Client: The target is a DUF3572 domain-containing protein from Alphaproteobacteria: MPPAESNPANLRGGHSENRTVTALNALVWTLEDPARAKRLLDLTGLTPDALRAGAGDAHVLGALLDFLAAHEPDLIACAEAIGVSPGDLIRVRDALTSGGHEG

The starting design is a 69-residue minibinder: SFEEFIRRAIRAAIRAIRMLERAARRSGGEDAEMLRDFANIAKDRLRIVEQALANHLREERRRRGGGNQ

Where do they meet?

Consultant: On a mostly helical target surface. Binder helix 1 runs past the target's Asn18, Val21, Asn25 and Glu32, while helix 2 covers its Leu24, Leu31, Pro34 and Arg52. Nothing here comes from an assay; all structures and binding effects are a model's predictions. Each mutant is compared with the best design so far, the reference.

Client: Does Leu20→Val + Asn40→Tyr in the binder do anything to binding at all?

Consultant: Yes, it is predicted to weaken it. Leu20 on helix 1 rests against target Leu31 and Glu32, while Asn40 on helix 2 only grazes target Arg52. The mutant cannot be placed reliably. Valine may be too short, but either edit could be responsible.

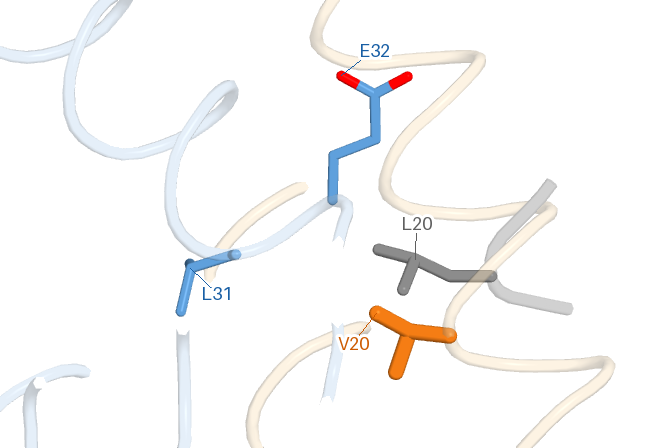
Leu20→Val, with the old side chain gray, the new one orange, and target Leu31 and Glu32 blue. Each close-up shows one of several predicted models, with close polar atoms joined by dashes; only those that persist from model to model count as bonds in the text.

Client: Should Leu20→Thr go into the affinity-maturation round?

Consultant: No; it is predicted to undermine binding. Its placement is uncertain too, but this single edit suggests that a shorter, more polar side chain is a poor substitute for leucine beside target Leu31.

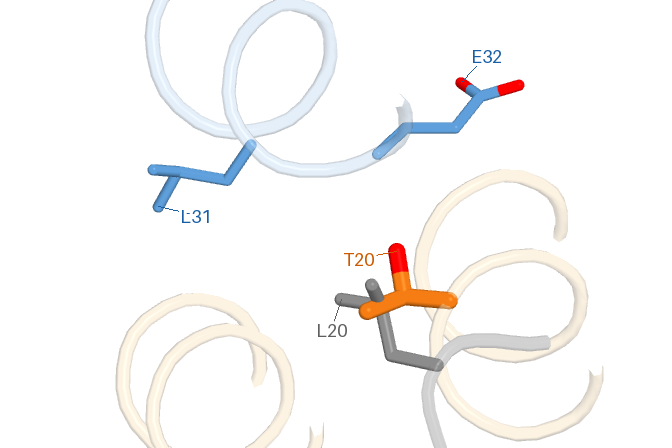
Leu20→Thr beside target Leu31 and Glu32.

Client: Can you tell me whether Phe5→Tyr + Ile41→His damages the interface?

Consultant: Yes, predicted binding suffers. Phe5 on helix 1 meets target Val21, Thr22 and Val84; Ile41 on helix 2 meets target Leu31, Leu51 and Arg52. Both edits add polarity to largely hydrophobic contacts, a plausible cost, though no dependable structure emerges and their effects cannot be separated.

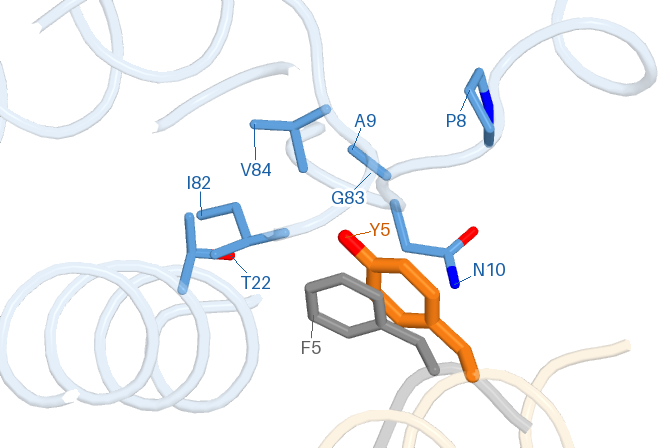
Phe5→Tyr, overlaid on the earlier design's pose, near target Thr22, Ile82 and Val84.

Client: Judge Phe2→Leu + Ala52→His: does binding drop?

Consultant: No, it holds steady in the prediction. Phe2 lies against target Asn18, whereas leucine only brushes that residue and Asn10. On helix 2, His52 reaches target Glu17 and Val21, which is more than alanine manages, and binder Met34 picks up target Lys38. Gains and losses may cancel, and neither edit is kept.

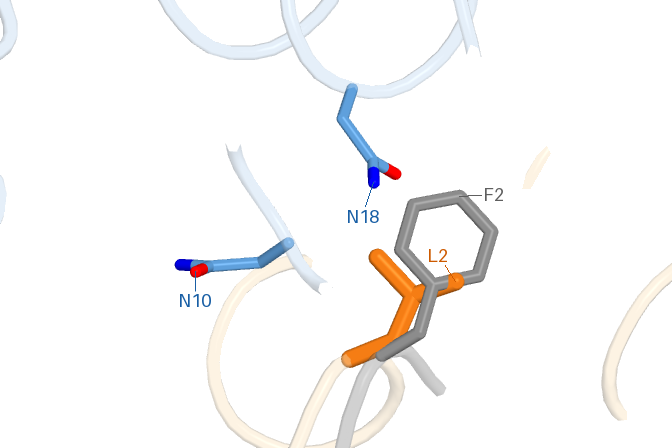
Phe2→Leu with target Asn10 and Asn18.

Client: Compare Ser1→Leu with the reference: which binds more tightly?

Consultant: Neither; they look equivalent as modelled. The binder's terminal serine has no steady partner. Leucine finds target Ser6, and binder Met34 again meets target Lys38, but a contact from a loose chain end probably counts for little. Serine stays.

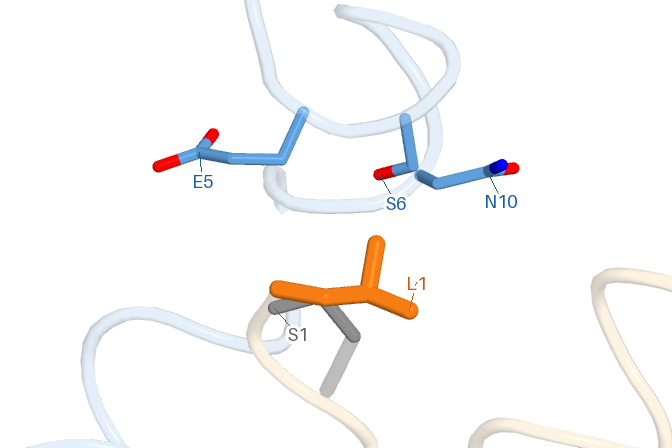
Ser1→Leu near target Glu5, Ser6 and Asn10.

Client: Does Phe2→His + Asp44→Gln show enhanced affinity over the reference?

Consultant: No, predicted affinity is comparable. Neutral glutamine cannot keep the salt bridge from Asp44 on helix 2 to target Arg52, and histidine replaces the phenyl ring against target Asn18. Those contacts may be dispensable here, but the mutant's placement is doubtful. It is not carried forward.

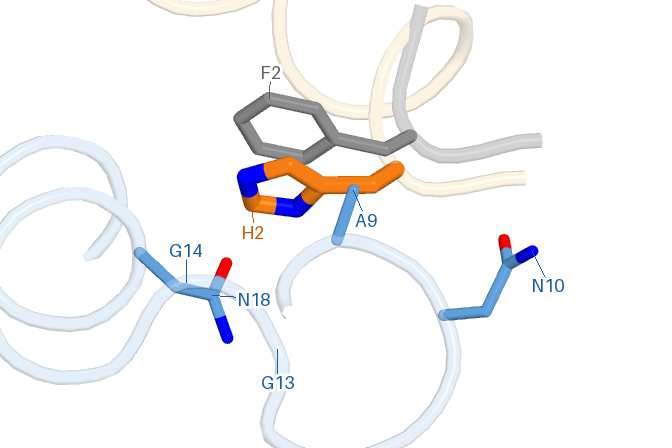
Phe2→His near target Asn10, Gly14 and Asn18.

Client: Does Phe5→Asp affect binding at all?

Consultant: Yes, it weakens computed binding. The new contacts are unresolved, but a short, charged carboxylate seems ill suited to replace an aromatic ring against target Val21 and Val84, since burying it means stripping away water.

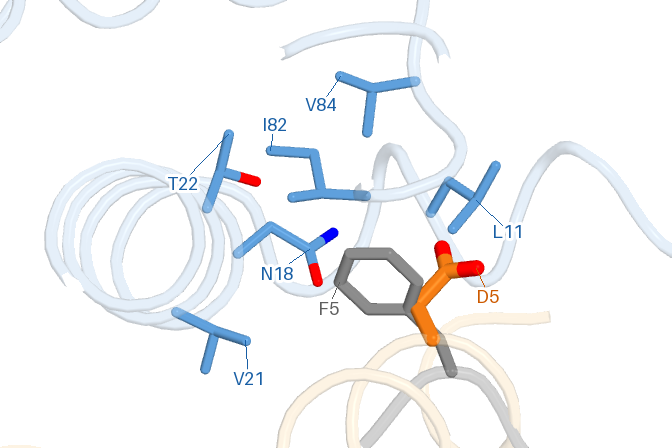
Phe5→Asp among target Val21, Thr22 and Val84.

Client: Should Phe38→Met go into affinity maturation?

Consultant: No; it is expected to undermine binding. Phe38 on helix 2 nestles among target Leu31, Pro34, Ala37 and Leu41, and the mutant has no trustworthy placement. Methionine is also hydrophobic, so the ring's breadth and rigidity probably matter.

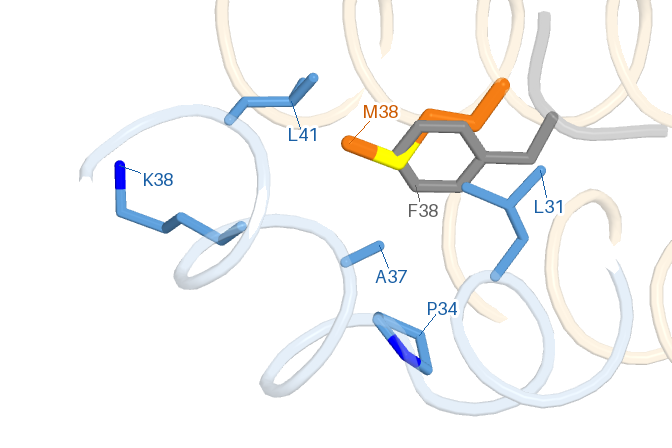
Phe38→Met among target Leu31, Pro34, Ala37 and Leu41.

Client: Would Ala9→His damage the interface?

Consultant: Yes, modelled binding suffers. Ala9 on helix 1 sits against target Asn25. An imidazole ring may not fit where a methyl group does, although the mutant's geometry is too uncertain to show a clash.

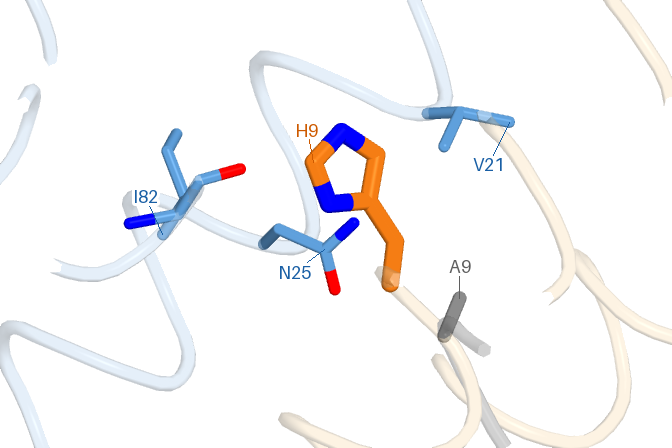
Ala9→His near target Val21, Asn25 and Ile82.

Client: Judge Ala9→Leu: does binding drop?

Consultant: Yes, it is predicted to drop, again without a settled arrangement. With both a polar and a hydrophobic replacement faring worse, size beside target Asn25 is the likelier problem. The starting design remains the reference.

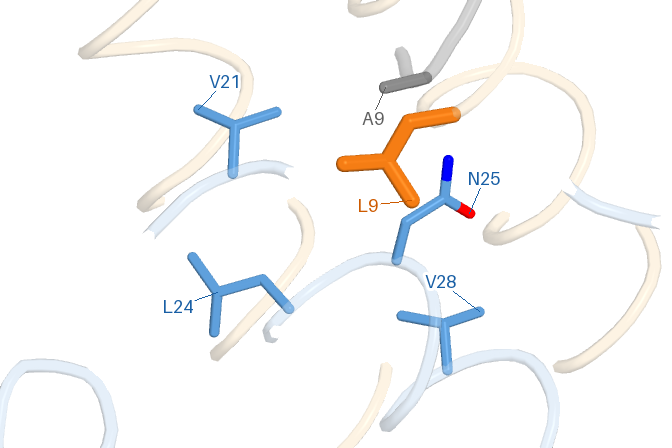
Ala9→Leu near target Val21, Leu24, Asn25 and Val28.

Client: Which binds more tightly, Phe2→Met + Ala12→Arg or the reference?

Consultant: The mutant, by a large predicted margin, and it becomes the reference. Met2 keeps the contact with target Asn18. On helix 1, Ala12 hardly reaches target Asn25, whereas arginine hydrogen-bonds to it and to the target's Ala81 backbone, forms a salt bridge with Glu32, and lies along Val28, Ala81 and Ile82. Binder Leu20 loses touch with target Glu32. The arginine network is the likely explanation, though this pair does not isolate it.

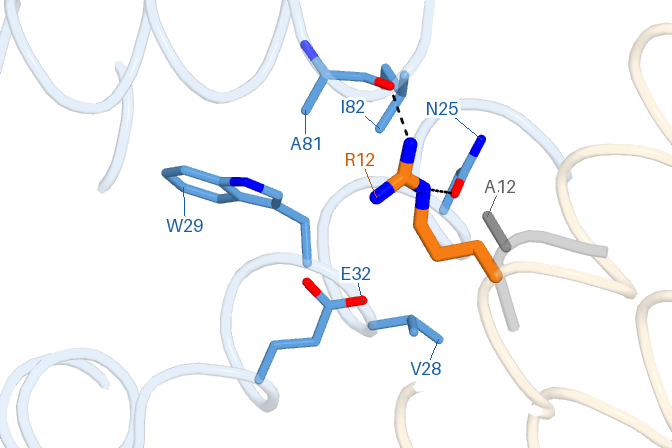
Ala12→Arg with target Asn25, Val28, Glu32, Ala81 and Ile82.

Client: Does Phe38→Asn enhance affinity over this reference?

Consultant: No, predicted affinity is greatly diminished. Asparagine still touches target Leu31 and hydrogen-bonds to its backbone, but gives up Pro34, Ala37 and Leu41. Binder Arg12 and Ala13 also lose target Val28, and binder Asp37 loses target Pro48. A hydrogen bond apparently cannot repay the ring's hydrophobic coverage.

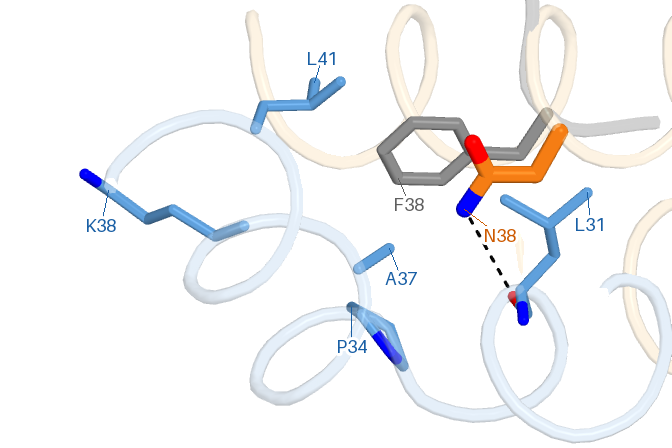
Phe38→Asn among target Leu31, Pro34, Ala37 and Leu41.

Client: Does Val49→Leu do anything to binding?

Consultant: Yes, it strengthens modelled binding and joins the reference. Val49 on helix 2 contacts target Leu24; the longer leucine spans both Leu24 and Val21, plausibly covering that hydrophobic patch more fully. Binder Arg12 also settles against target Glu32.

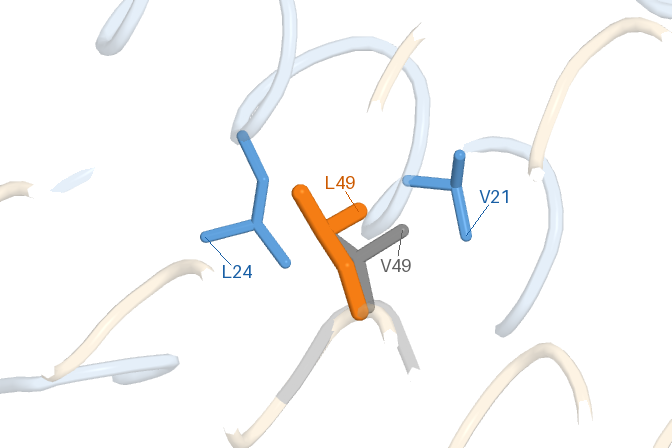
Val49→Leu beside target Val21 and Leu24.

Client: Should Arg12→Gln go into the maturation round?

Consultant: No; it is predicted to undermine binding severely. In the reference, Arg12 lies along target Val28 and Trp29 while bonding to Asn25, Glu32 and the Ala81 backbone. Glutamine is shorter and cannot form the salt bridge, and no reliable complex emerges. This single edit supports arginine as a major part of the earlier gain.

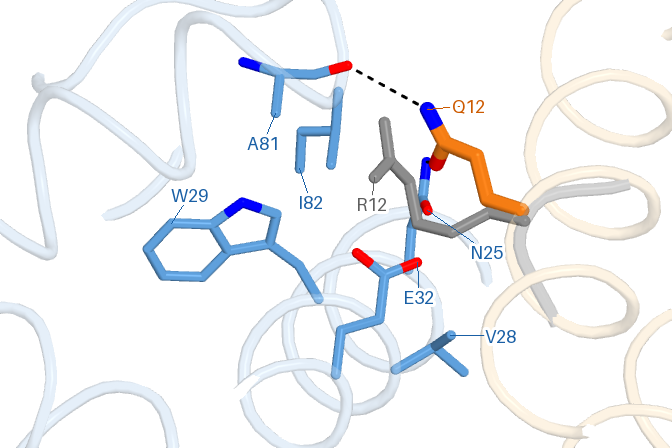
Arg12→Gln with target Asn25, Trp29, Glu32 and Ala81.

Client: Can you tell me whether Arg45→Ala damages the interface?

Consultant: No, it is expected to benefit binding, so it is carried forward. Arg45 on helix 2 contacts target Leu24, Leu27 and Ala55 and hydrogen-bonds to the Leu51 backbone; alanine merely skims target Leu24 and Val28. The contacts alone don't explain the gain. Perhaps a bulky, charged group costs more than it earns on that hydrophobic surface.

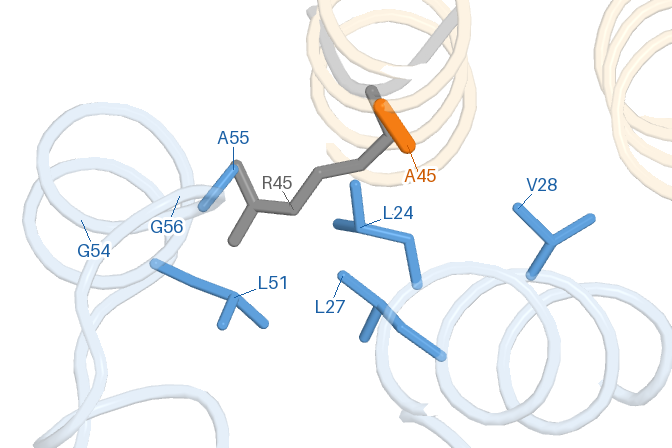
Arg45→Ala near target Leu24, Leu27, Leu51 and Ala55.

Client: Judge Ile41→Trp + Leu49→Trp: does binding drop?

Consultant: Yes, computed binding drops sharply. Trp41 keeps target Leu31 and Leu51 but trades Pro48 and Arg52 for Leu27, Leu40, Ala55 and Val60. Trp49 adds target Asn25, Val28 and a hydrogen bond to the Val21 backbone. Meanwhile binder Ala9 loses target Asn25, and binder Arg12 loses its packing against target Trp29 and Ala81. Either ring, or both, may be pushing helix 1 out of place.

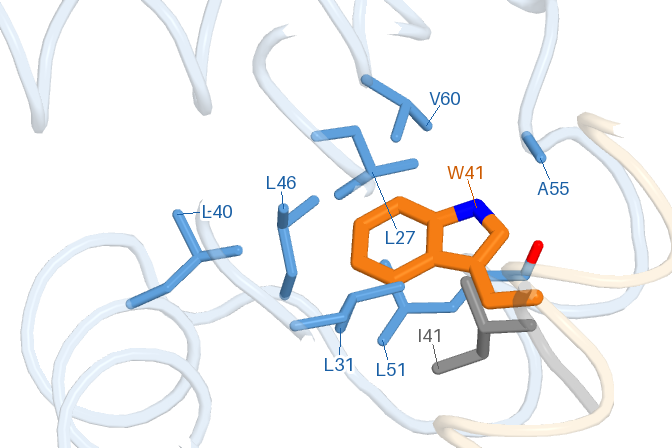
Ile41→Trp among target Leu27, Leu31, Leu40, Leu51 and Val60.

Client: Compare Ala13→Trp + Phe38→Tyr with the reference: which binds more tightly?

Consultant: The reference does, by far, in the prediction. Tyr38 keeps phenylalanine's partners. On helix 1, Ala13 touches target Val28, and tryptophan adds Leu24 and a hydrogen bond to Asn25. However, binder Phe5, Ile6 and Ala9 lose target Thr22, Val21 and Asn25, respectively. The indole may wedge helix 1 away, though tyrosine's hydroxyl could also contribute.

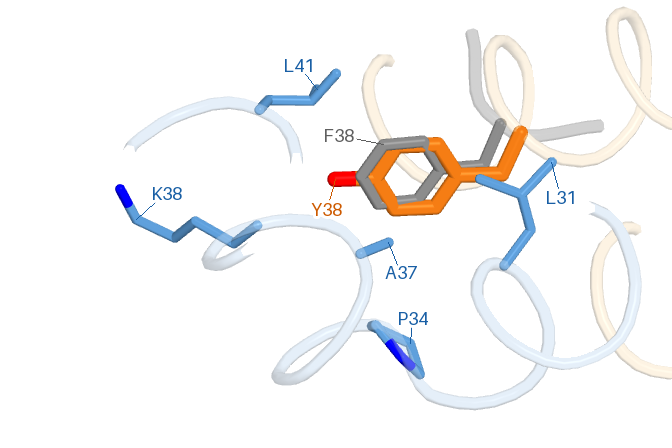
Phe38→Tyr among target Leu31, Pro34, Ala37 and Leu41.

Client: Does Ala42→Lys show enhanced affinity over the reference?

Consultant: No, modelled affinity is much diminished. Ala42 on helix 2 just grazes target Leu31. Lysine presses against target Val28 and Leu31 and hydrogen-bonds to the latter's backbone. But binder Arg12 loses its hydrogen bond to target Asn25, and target Glu32 loses its salt bridge with binder Arg15 and its contact with binder Met19. The long, charged side chain seems to disturb the neighbouring polar network.

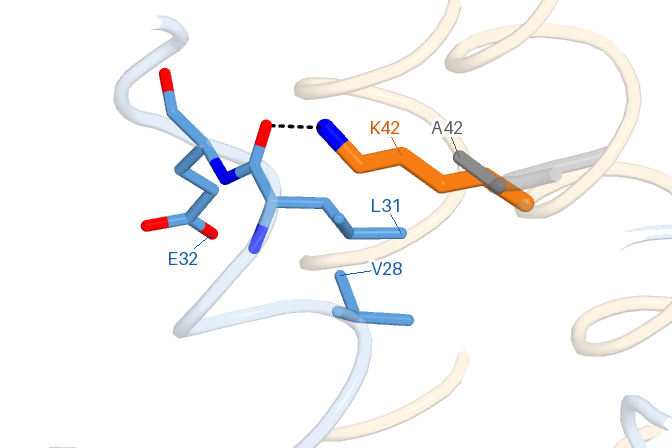
Ala42→Lys near target Val28, Leu31 and Glu32.

Client: Which design comes out best overall?

Consultant: The one carrying Phe2→Met + Ala12→Arg + Arg45→Ala + Val49→Leu, which has a confidently modelled interface and is predicted to bind far better than the start: SMEEFIRRAIRRAIRAIRMLERAARRSGGEDAEMLRDFANIAKDALRILEQALANHLREERRRRGGGNQ

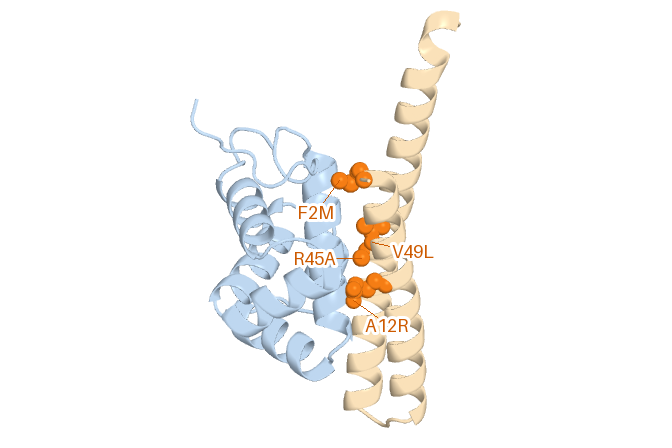
The whole final complex, target pale blue and binder pale orange, with side chains that differ from the start as orange spheres.

Client: So what does this target want from a binder?

Consultant: The predictions favor a polar anchor amid well-fitted hydrophobic contacts. The anchor is arginine at binder position 12, reaching target Asn25, Glu32 and the Ala81 backbone. Phenylalanine suits position 5, against target Val21 and Val84, and position 38, among target Leu31, Pro34, Ala37 and Leu41. Leucine is preferred at 20 and 49, and alanine over arginine at 45. Isoleucine looks suitable at 41, though its replacements come only in paired edits. Binder positions 1 and 2 appear tolerant, as, less certainly, do 44 and 52.

The predictions argue against charge at binder position 5, losing the ring at 38, and enlarging Ala9 or putting lysine at 42. Paired edits also cast doubt on tryptophan at 13, 41 and 49. Extra contacts from a larger side chain seem to help only when helix 1 keeps its hold on the target.